Antibody mutations against a DUF5594 domain-containing protein

A glutamate on a helix marks this site on a DUF5594 domain-containing protein from Pseudomonadota. The binder is an antibody Fv.

Target sequence: MSPDTARRFDTEFAPRIARAIADLLNHRAHTDVVGYGGHGHPTQVRIVAPHAEHVRGYAHPLNLALTWNTDEIERLMEADGAARFERYLAALPRKLAAWENARGVDFGSRTQADALVLLGGLDFEA

Starting VH and VL sequences: VH: QVQLVQSGAEVKKPGASVKVSCKASGYTFTKYIMHWVRQAPGQGLEWMGYILPESGEAKYNEKFRGKATMTSDTSASTAYMELSSLRSDDTAVYYCARAMIFTGGFGYWGQGTTVTVSS VL: DIVMTQSPSTLSASVGDRVTITCKASQDISNELAWYQQKPGKAPKLLISDATDLQSGVPSRFSGSGSGTEFTLTISSLQPDDFATYFCQQDYSTPYTFGQGTKLEIK

The two are predicted to dock like this:
């Protein structure tokens, strides 16, 4: 992934994902973008809520990081990428609800406040 | 595949107590708060409180403090609600429910447990 | 406690009608409002969360709107299956509270 693609993702796309998730959680969780910091630091959208009571029916602190496949990020730079991203954002509530209930996403085994749950290899499918 | 299965109907006399169970499956029981909601015959829904299954900490709607006691058994993935000193106006359907983190609302409900208190 | 007031308490309508149910909160609850459908002898079913988010498997004729203190549930073309009681509920702060319900009768 080129430095220009990484910069565009970090400034044009990732912040919009972070905001959409913050809005979904009614700002009861802090969201942030940890930008591409060289080859060892893929872009992350972080979701942090240190108190369970602040995230509705969740009984434990929330500490998540989301990362996307490089190929999928590159596809956002193509001519139809903006429209594809708009559809992805519109679908995000459903996708997050599906992840919440998926057995492969282990929110429940991470009960320590500083334990990070990483959801990697994500796509931008609606 | 999230399921909440409650214990069967109960008929009790005034002054007795009853313990309703709610067995959870399809998710990590200790990760989610369990709520209890009642519905008196022909009436609306009332939130009774919740329990945090791992710690056993409960928060009650003040209307039910001293009437309801919420507990859990994490090894059985089961929440309990006990009603004490039953009166005829405790006759209701009692539901357990689980909320959604990202979108809110009670997305999963038990089938309900009818408690009838009659002389 | 946050009081949720629904109107009307009972609504009679015909198949194909557009119906609207309103719910007012006694204070600003942002968008933290859910709508439920309940049929006799059944548990409530979540239709809409966060005022506008349609739940999976809920027909698209259902929609929600509003924020702050005033919210609406709309059924764009009433079907026979929509006979039920509808409740709003705030999940903004404890104690969580429900509206008194709206019984929808189809004629």
């Amino acid at each position: 992934m080129s430095p220009d693609t990484a910069r565009r993702f970090d400034t044009e796309f990732a912040p919009r994902i972070a905001r959409a998730i913050a809005d979904l959680l009614n700002h009861r969780a802090h969201t942030d973008v940890v930008g591409y910091g060289g080859h060892g630091h893929p872009t992350q959208v972080r979701i942090v809520a240190p108190h369970a009571e602040h995230v509705r029916g969740y009984a434990h602190p929330l500490n998540l990081a989301l990362t996307w496949n490089t190929d999928e990020i590159e596809r956002l730079m193509e001519a139809d990428g903006a429209a594809r991203f708009e559809r992805y954002l519109a679908a995000l509530p459903r996708k997050l609800a599906a992840w919440e209930n998926a057995r492969g996403v282990d929110f429940g085994s991470r009960t320590q406040a500083d334990a990070l749950v990483l959801l990697g290899g994500l796509d931008f499918e609606a | 595949q999230v399921q909440l299965v409650q214990s069967g109907a109960e008929v009790k006399k005034p002054g007795a107590s009853v313990k309703v169970s709610c067995k959870a499956s399809g998710y990590t029981f200790t990760k989610y708060i369990m709520h209890w909601v009642r519905q008196a015959p022909g009436q609306g829904l009332e939130w009774m409180g919740y329990i945090l299954p791992e710690s056993g900490e409960a928060k009650y709607n003040e209307k039910f403090r001293g009437k309801a006691t919420m507990t859990s058994d994490t090894s059985a993935s089961t929440a309990y609600m006990e009603l004490s000193s039953l009166r005829s106006d405790d006759t209701a359907v009692y539901y357990c429910a689980r909320a959604m983190i990202f979108t809110g609302g009670f997305g999963y409900w038990g089938q309900g447990t009818t408690v009838t208190v009659s002389s | 406690d946050i009081v949720m007031t629904q109107s009307p308490s009972t609504l009679s309508a015909s198949v194909g009608d557009r119906v609207t149910i309103t719910c007012k909160a006694s204070q600003d609850i942002s968008n933290e409002l859910a709508w439920y459908q309940q049929k006799p002898g059944k548990a409530p079913k979540l239709l809409i969360s966060d005022a506008t988010d349609l739940q999976s498997g809920v027909p698209s004729r259902f929609s929600g709107s509003g924020s702050g203190t005033e919210f609406t549930l709309t059924i764009s073309s009433l079907q026979p299956d929509d006979f039920a009681t509808y409740f709003c509920q705030q999940d903004y702060s404890t104690p969580y509270t429900f509206g008194q319900g709206t019984k929808l009768e189809i004629k």

All structures and binding effects here are computed, with none measured by experiment. Binder residues are labelled VH or VL and numbered sequentially along each chain; unlabelled residues belong to the target. Each step is compared with the parent sequence, the best design so far.

Step 1. Problem: What do VH F102Y, VL E32Q and VL D91N do together? Solution: The variant comes out behind in the prediction and is dropped. It adds a hydroxyl to CDR-H3 and neutralizes acids in CDR-L1 and CDR-L3. Neither it nor the start is placed reliably on the target, so contacts cannot explain the result.

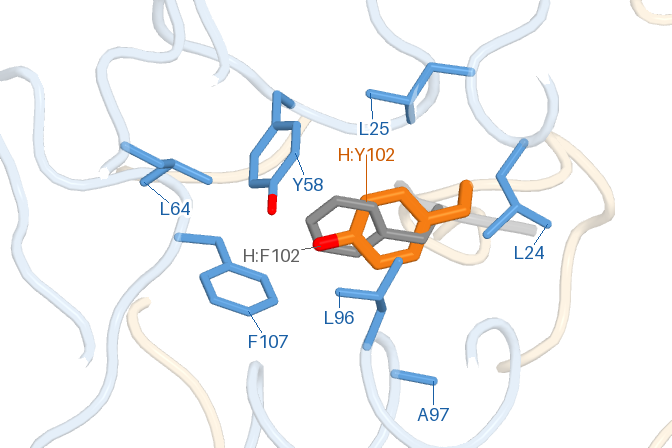
VH F102Y, old side chain gray and new orange, with target residues including Leu25, Tyr58 and Leu96 in blue. The close-ups each come from a single predicted structure, whose polar contacts are dashed; the discussion ignores those that don't recur across predictions.

Step 2. Problem: How does VH Y32F, in CDR-H1, fare? Solution: It is strongly favored by the calculation and becomes the parent sequence. The complex now has a well-defined arrangement, with VH Phe32 resting against Glu100. Only a hydroxyl is removed, which suggests that this spot accommodates the ring better without a polar tip.

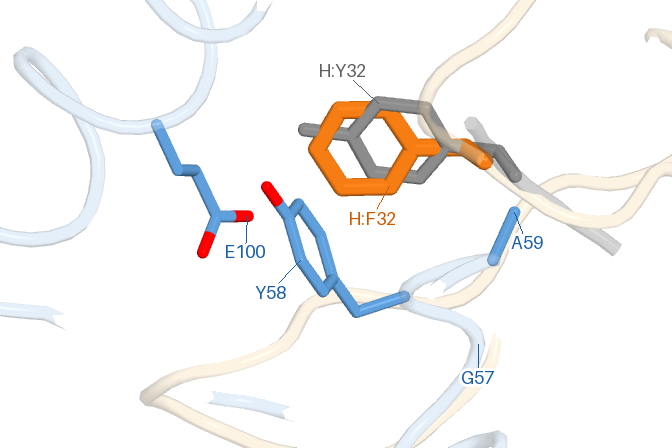
VH Y32F beside Gly57, Tyr58, Ala59 and Glu100.

Step 3. Problem: What follows from VH Y27R, VH Y108F and VL D50E? Solution: The set is strongly disfavored by the calculation and discarded. Asn101 loses its packing against VH Tyr27 and its hydrogen bond from VH Tyr108, while VL Glu50 preserves the salt bridge to Arg56. Disruption around Asn101 is a plausible cause, though no mutation is isolated.

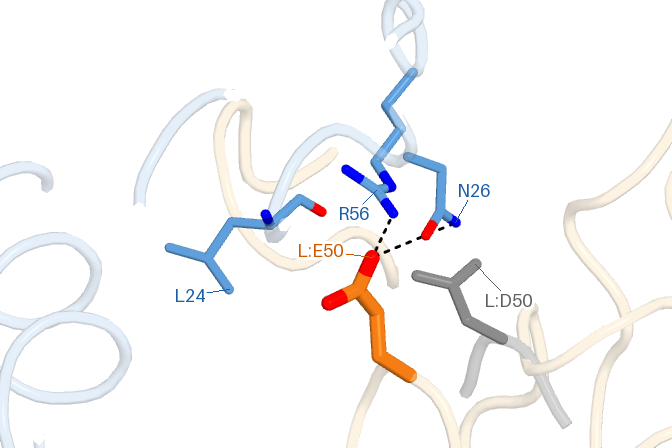
VL D50E with Leu24, Asn26 and Arg56.

Step 4. Problem: What happens with VH F32R and VH F102A? Solution: The design is far less likely to bind, by the model, and is dropped. In the parent sequence, VH Phe32 meets Glu100 and VH Phe102 lies against Leu25 and Leu96. The variant has no dependable placement, perhaps for want of either ring or both.

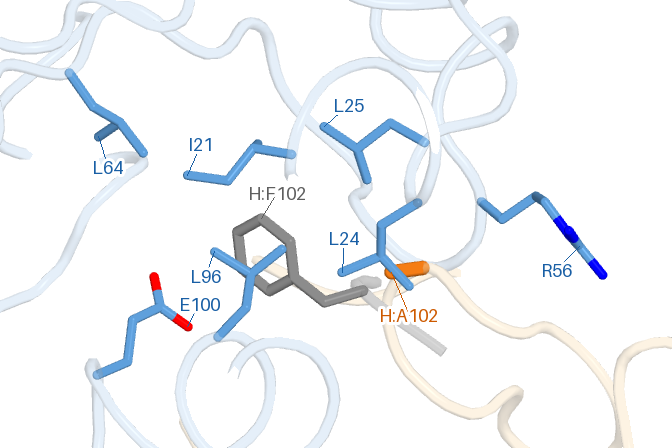
VH F102A among target residues including Ile21, Leu25 and Leu96.

Step 5. Problem: Where does VH T30G, in CDR-H1, rank? Solution: It falls far behind in the prediction, so threonine stays. VH Thr30 only grazes Ala59 and His60. Glycine gains a backbone hydrogen bond to His60, but neighboring loop residues lose packing against Asn101, Glu100 and His54. Its flexibility may unsettle the loop.

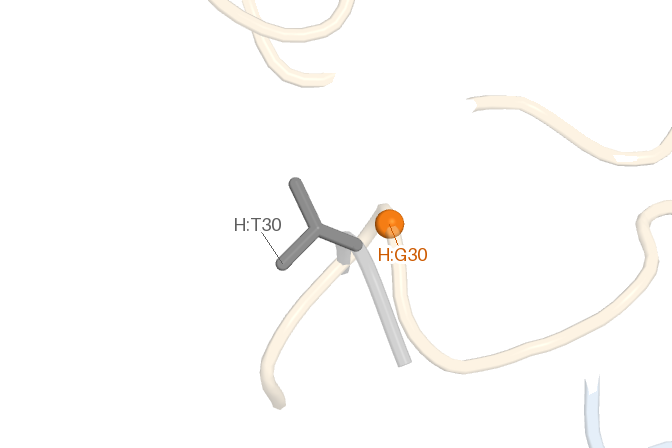
VH T30G, with no target residue near enough to be drawn.

Step 6. Problem: What about VH T30Y with VL E32D? Solution: The pair is disfavored by the calculation and set aside. VH Tyr30 still only skims Ala59 and His60, and the shorter VL Asp32 keeps the Arg28 salt bridge while adding a hydrogen bond to Asn26. These contacts do not explain the decline.

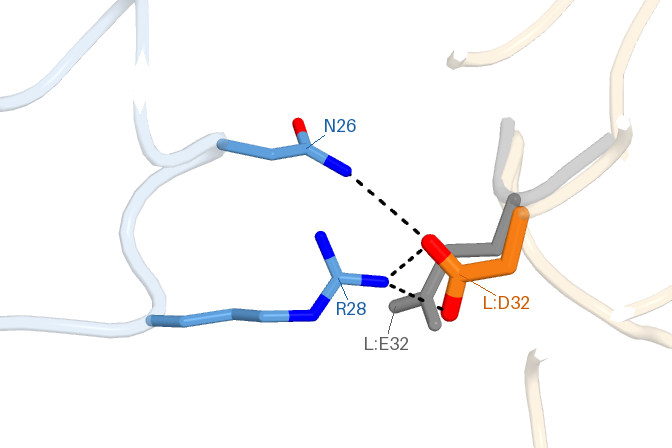
VL E32D beside Asn26 and Arg28.

Step 7. Problem: How do VH I33E and VL D53R affect the complex? Solution: They are predicted to stabilize it, and both enter the parent sequence. VH Glu33 gives up packing against His54 but keeps the backbone hydrogen bond with Gly57. In CDR-L2, where aspartate makes no lasting contact, VL Arg53 hydrogen-bonds to the backbone of Asp23 and Leu24 and leans on Leu24. Arginine's reach and hydrogen-bond donors may help, but the two contributions cannot be separated.

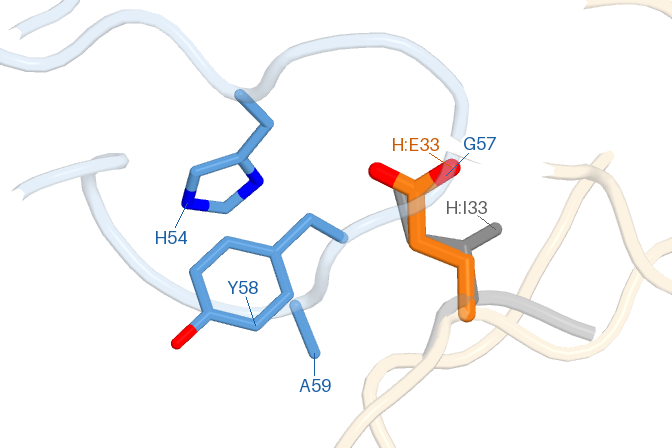
VH I33E with His54, Gly57, Tyr58 and Ala59.

Step 8. Problem: What comes of VH G26E, VH E33Q and VH I101Q? Solution: The combination lands far behind in the prediction and is dropped. VH Glu26 makes no stable contact, and VH Gln33 adds contacts with Tyr58. VH Gln101 touches Ala97, losing isoleucine's packing against Tyr58 and Glu100 and its backbone hydrogen bonds to Arg56 and Glu100. A polar amide may suit that spot poorly, though the other mutations could contribute.

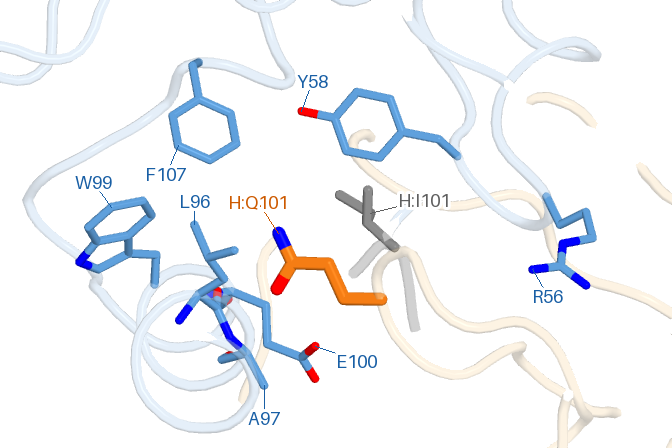
VH I101Q near target residues including Tyr58, Ala97 and Glu100.

Step 9. Problem: What does VH E33L do alone? Solution: It is predicted to destabilize the complex and is not kept. Leucine makes the same Gly57 contacts as glutamate, so local contacts offer no explanation. Elsewhere, VL Arg53 loses its hydrogen bond to Leu24 and VH Glu54 gains one to His60.

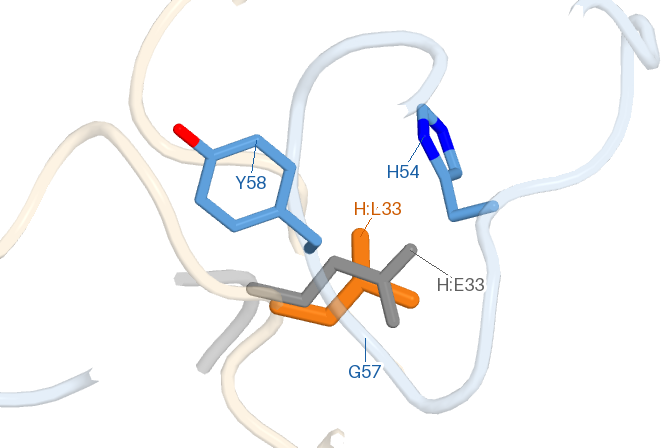
VH E33L beside His54, Gly57 and Tyr58.

Step 10. Problem: How does VH M100Q, in CDR-H3, compare? Solution: It comes out about level in the prediction, and methionine stays. Both side chains merely brush Arg56 and Glu100, which may be why a neutral replacement of similar length is tolerated.

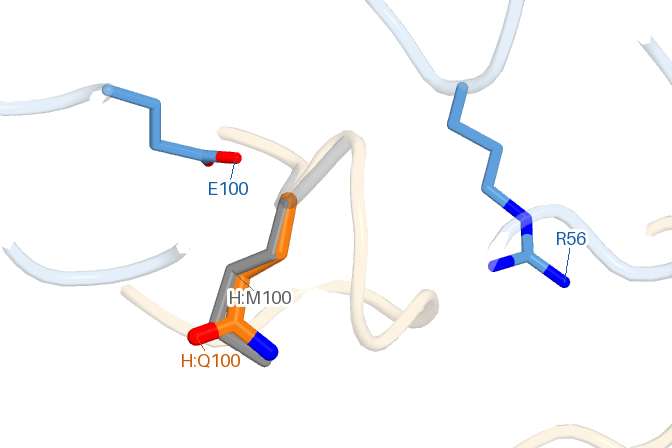
VH M100Q with the target's Arg56 and Glu100.

Step 11. Problem: What results from VH F32K with VH M100D? Solution: By the model, the variant is much less likely to bind, and it is discarded. VH Lys32 forms a salt bridge with Glu100 but lacks the ring's contact with Gly57. VH Asp100 puts negative charge near the target's Glu100, and packing around Asn101 is lost. Repulsion, the missing ring or both may outweigh the new ion pair.

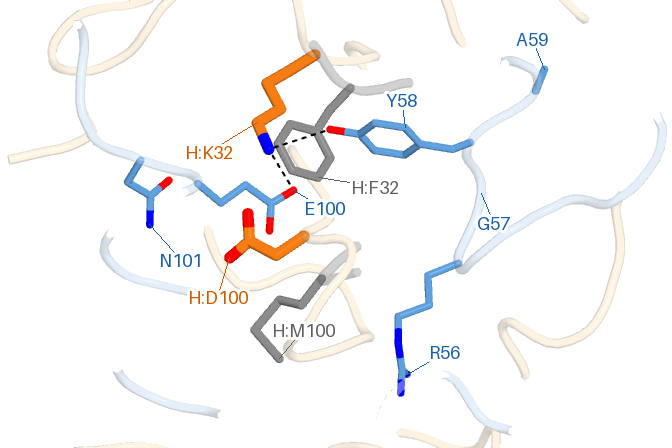
VH F32K and VH M100D near target residues including Gly57, Glu100 and Asn101.

Step 12. Problem: What is the effect of VH I101Y? Solution: The calculation strongly disfavors it, leaving the parent sequence unchanged. VH Ile101 fits against Tyr58 and Glu100, whereas the tyrosine variant cannot be positioned with confidence. A rigid ring with a hydroxyl is probably too large or too polar for this space.

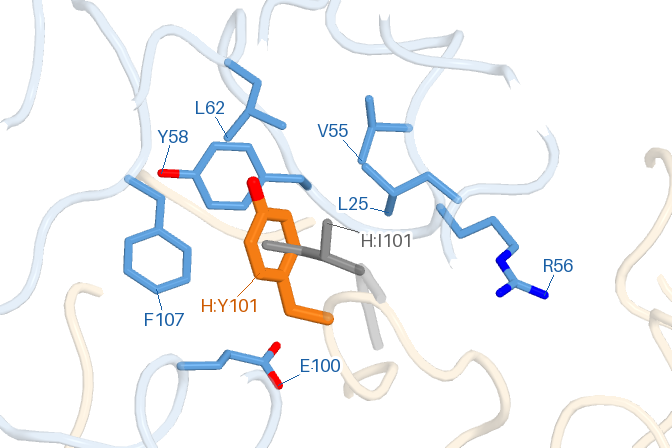
VH I101Y among target residues including Leu25, Val55, Tyr58 and Leu62.

Step 13. Problem: How does VH R98S, at the base of CDR-H3, fare? Solution: It is predicted to destabilize the complex greatly, so arginine stays. VH Arg98 forms a salt bridge with Glu100 and a hydrogen bond to Asn101. Short, uncharged serine makes neither, and nearby packing on both target residues is lost, suggesting that arginine anchors this region.

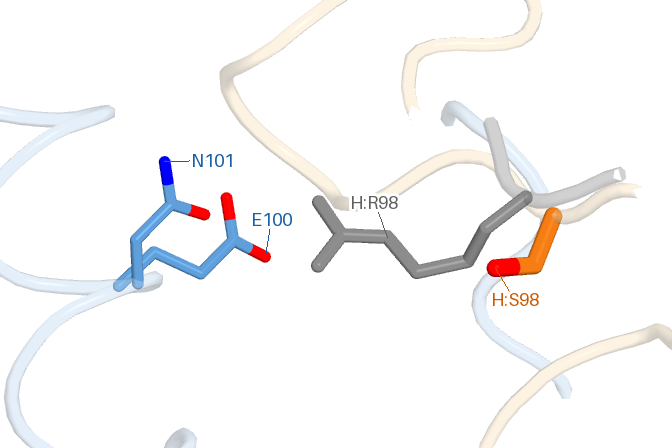
VH R98S beside Glu100 and Asn101.

Step 14. Problem: What do VH E33I, VH I101L and VH T103L do together? Solution: They come out ahead in the prediction, and all are kept. VH Ile33, the starting residue, regains contact with His54. VH Leu101 nestles against Leu25, Val55, Tyr58 and Leu62 with its backbone hydrogen bonds intact. VH Leu103 rests on Ala97, where threonine only grazes Arg56 and Pro93. Fuller nonpolar packing is a likely reason, though no single mutation can be credited.

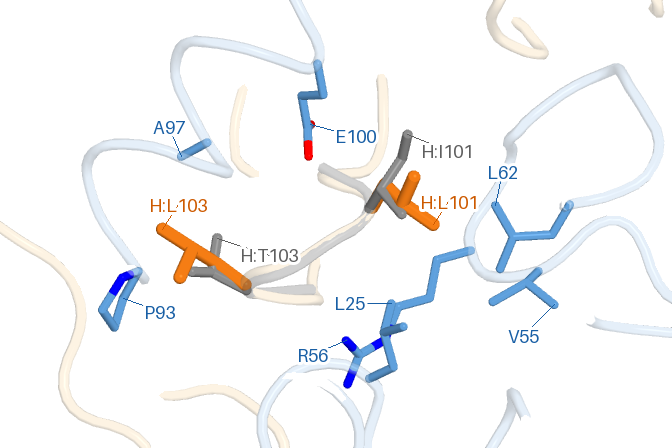
VH I101L and VH T103L with target residues including Leu25, Val55, Leu62 and Ala97.

The best design overall is that of step 14, far ahead of the start in the prediction. It differs from the start by VH Y32F, VH I101L, VH T103L and VL D53R.

Final VH and VL sequences: VH: QVQLVQSGAEVKKPGASVKVSCKASGYTFTKFIMHWVRQAPGQGLEWMGYILPESGEAKYNEKFRGKATMTSDTSASTAYMELSSLRSDDTAVYYCARAMLFLGGFGYWGQGTTVTVSS VL: DIVMTQSPSTLSASVGDRVTITCKASQDISNELAWYQQKPGKAPKLLISDATRLQSGVPSRFSGSGSGTEFTLTISSLQPDDFATYFCQQDYSTPYTFGQGTKLEIK

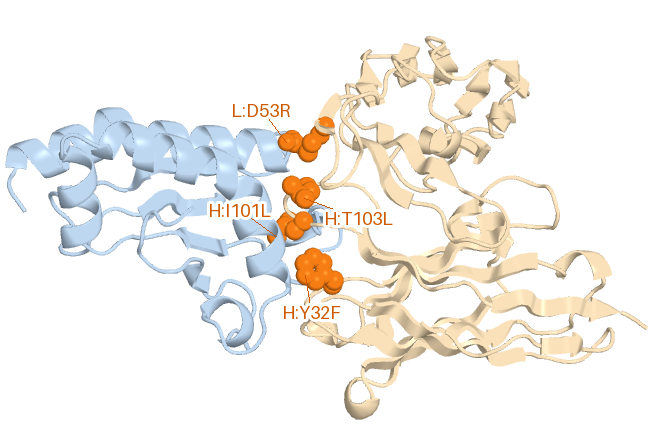
The whole final complex, target pale blue and binder pale orange, with side chains that differ from the start as orange spheres.

The predictions favor a nonpolar CDR-H3 tip: leucines at VH 101 and VH 103 flank VH Phe102, which lies against Ile21, Leu25, Ile47, Leu96 and Leu119. Around Glu100 and Asn101, they favor phenylalanine at VH 32 and arginine at VH 98, accompanied by VH Tyr27 and VH Tyr108. VH 33 holds Gly57 through its backbone with every side chain tried, and follows no simple rule of polarity.

The light chain supplies a charged rim in the modelled complex. VL Glu32 and VL Asp91 pair with Arg28, VL Asp50 pairs with Arg56, and VL Arg53 reaches the Asp23 backbone.

Predictions for single mutations argue against glycine at VH 30, tyrosine at VH 32 or VH 101, leucine at VH 33 and serine at VH 98. Less certainly, because they appear only in combinations, the calculation also disfavors positive charge at VH 32, an acid at VH 100, glutamine at VH 101, and alanine or tyrosine at VH 102.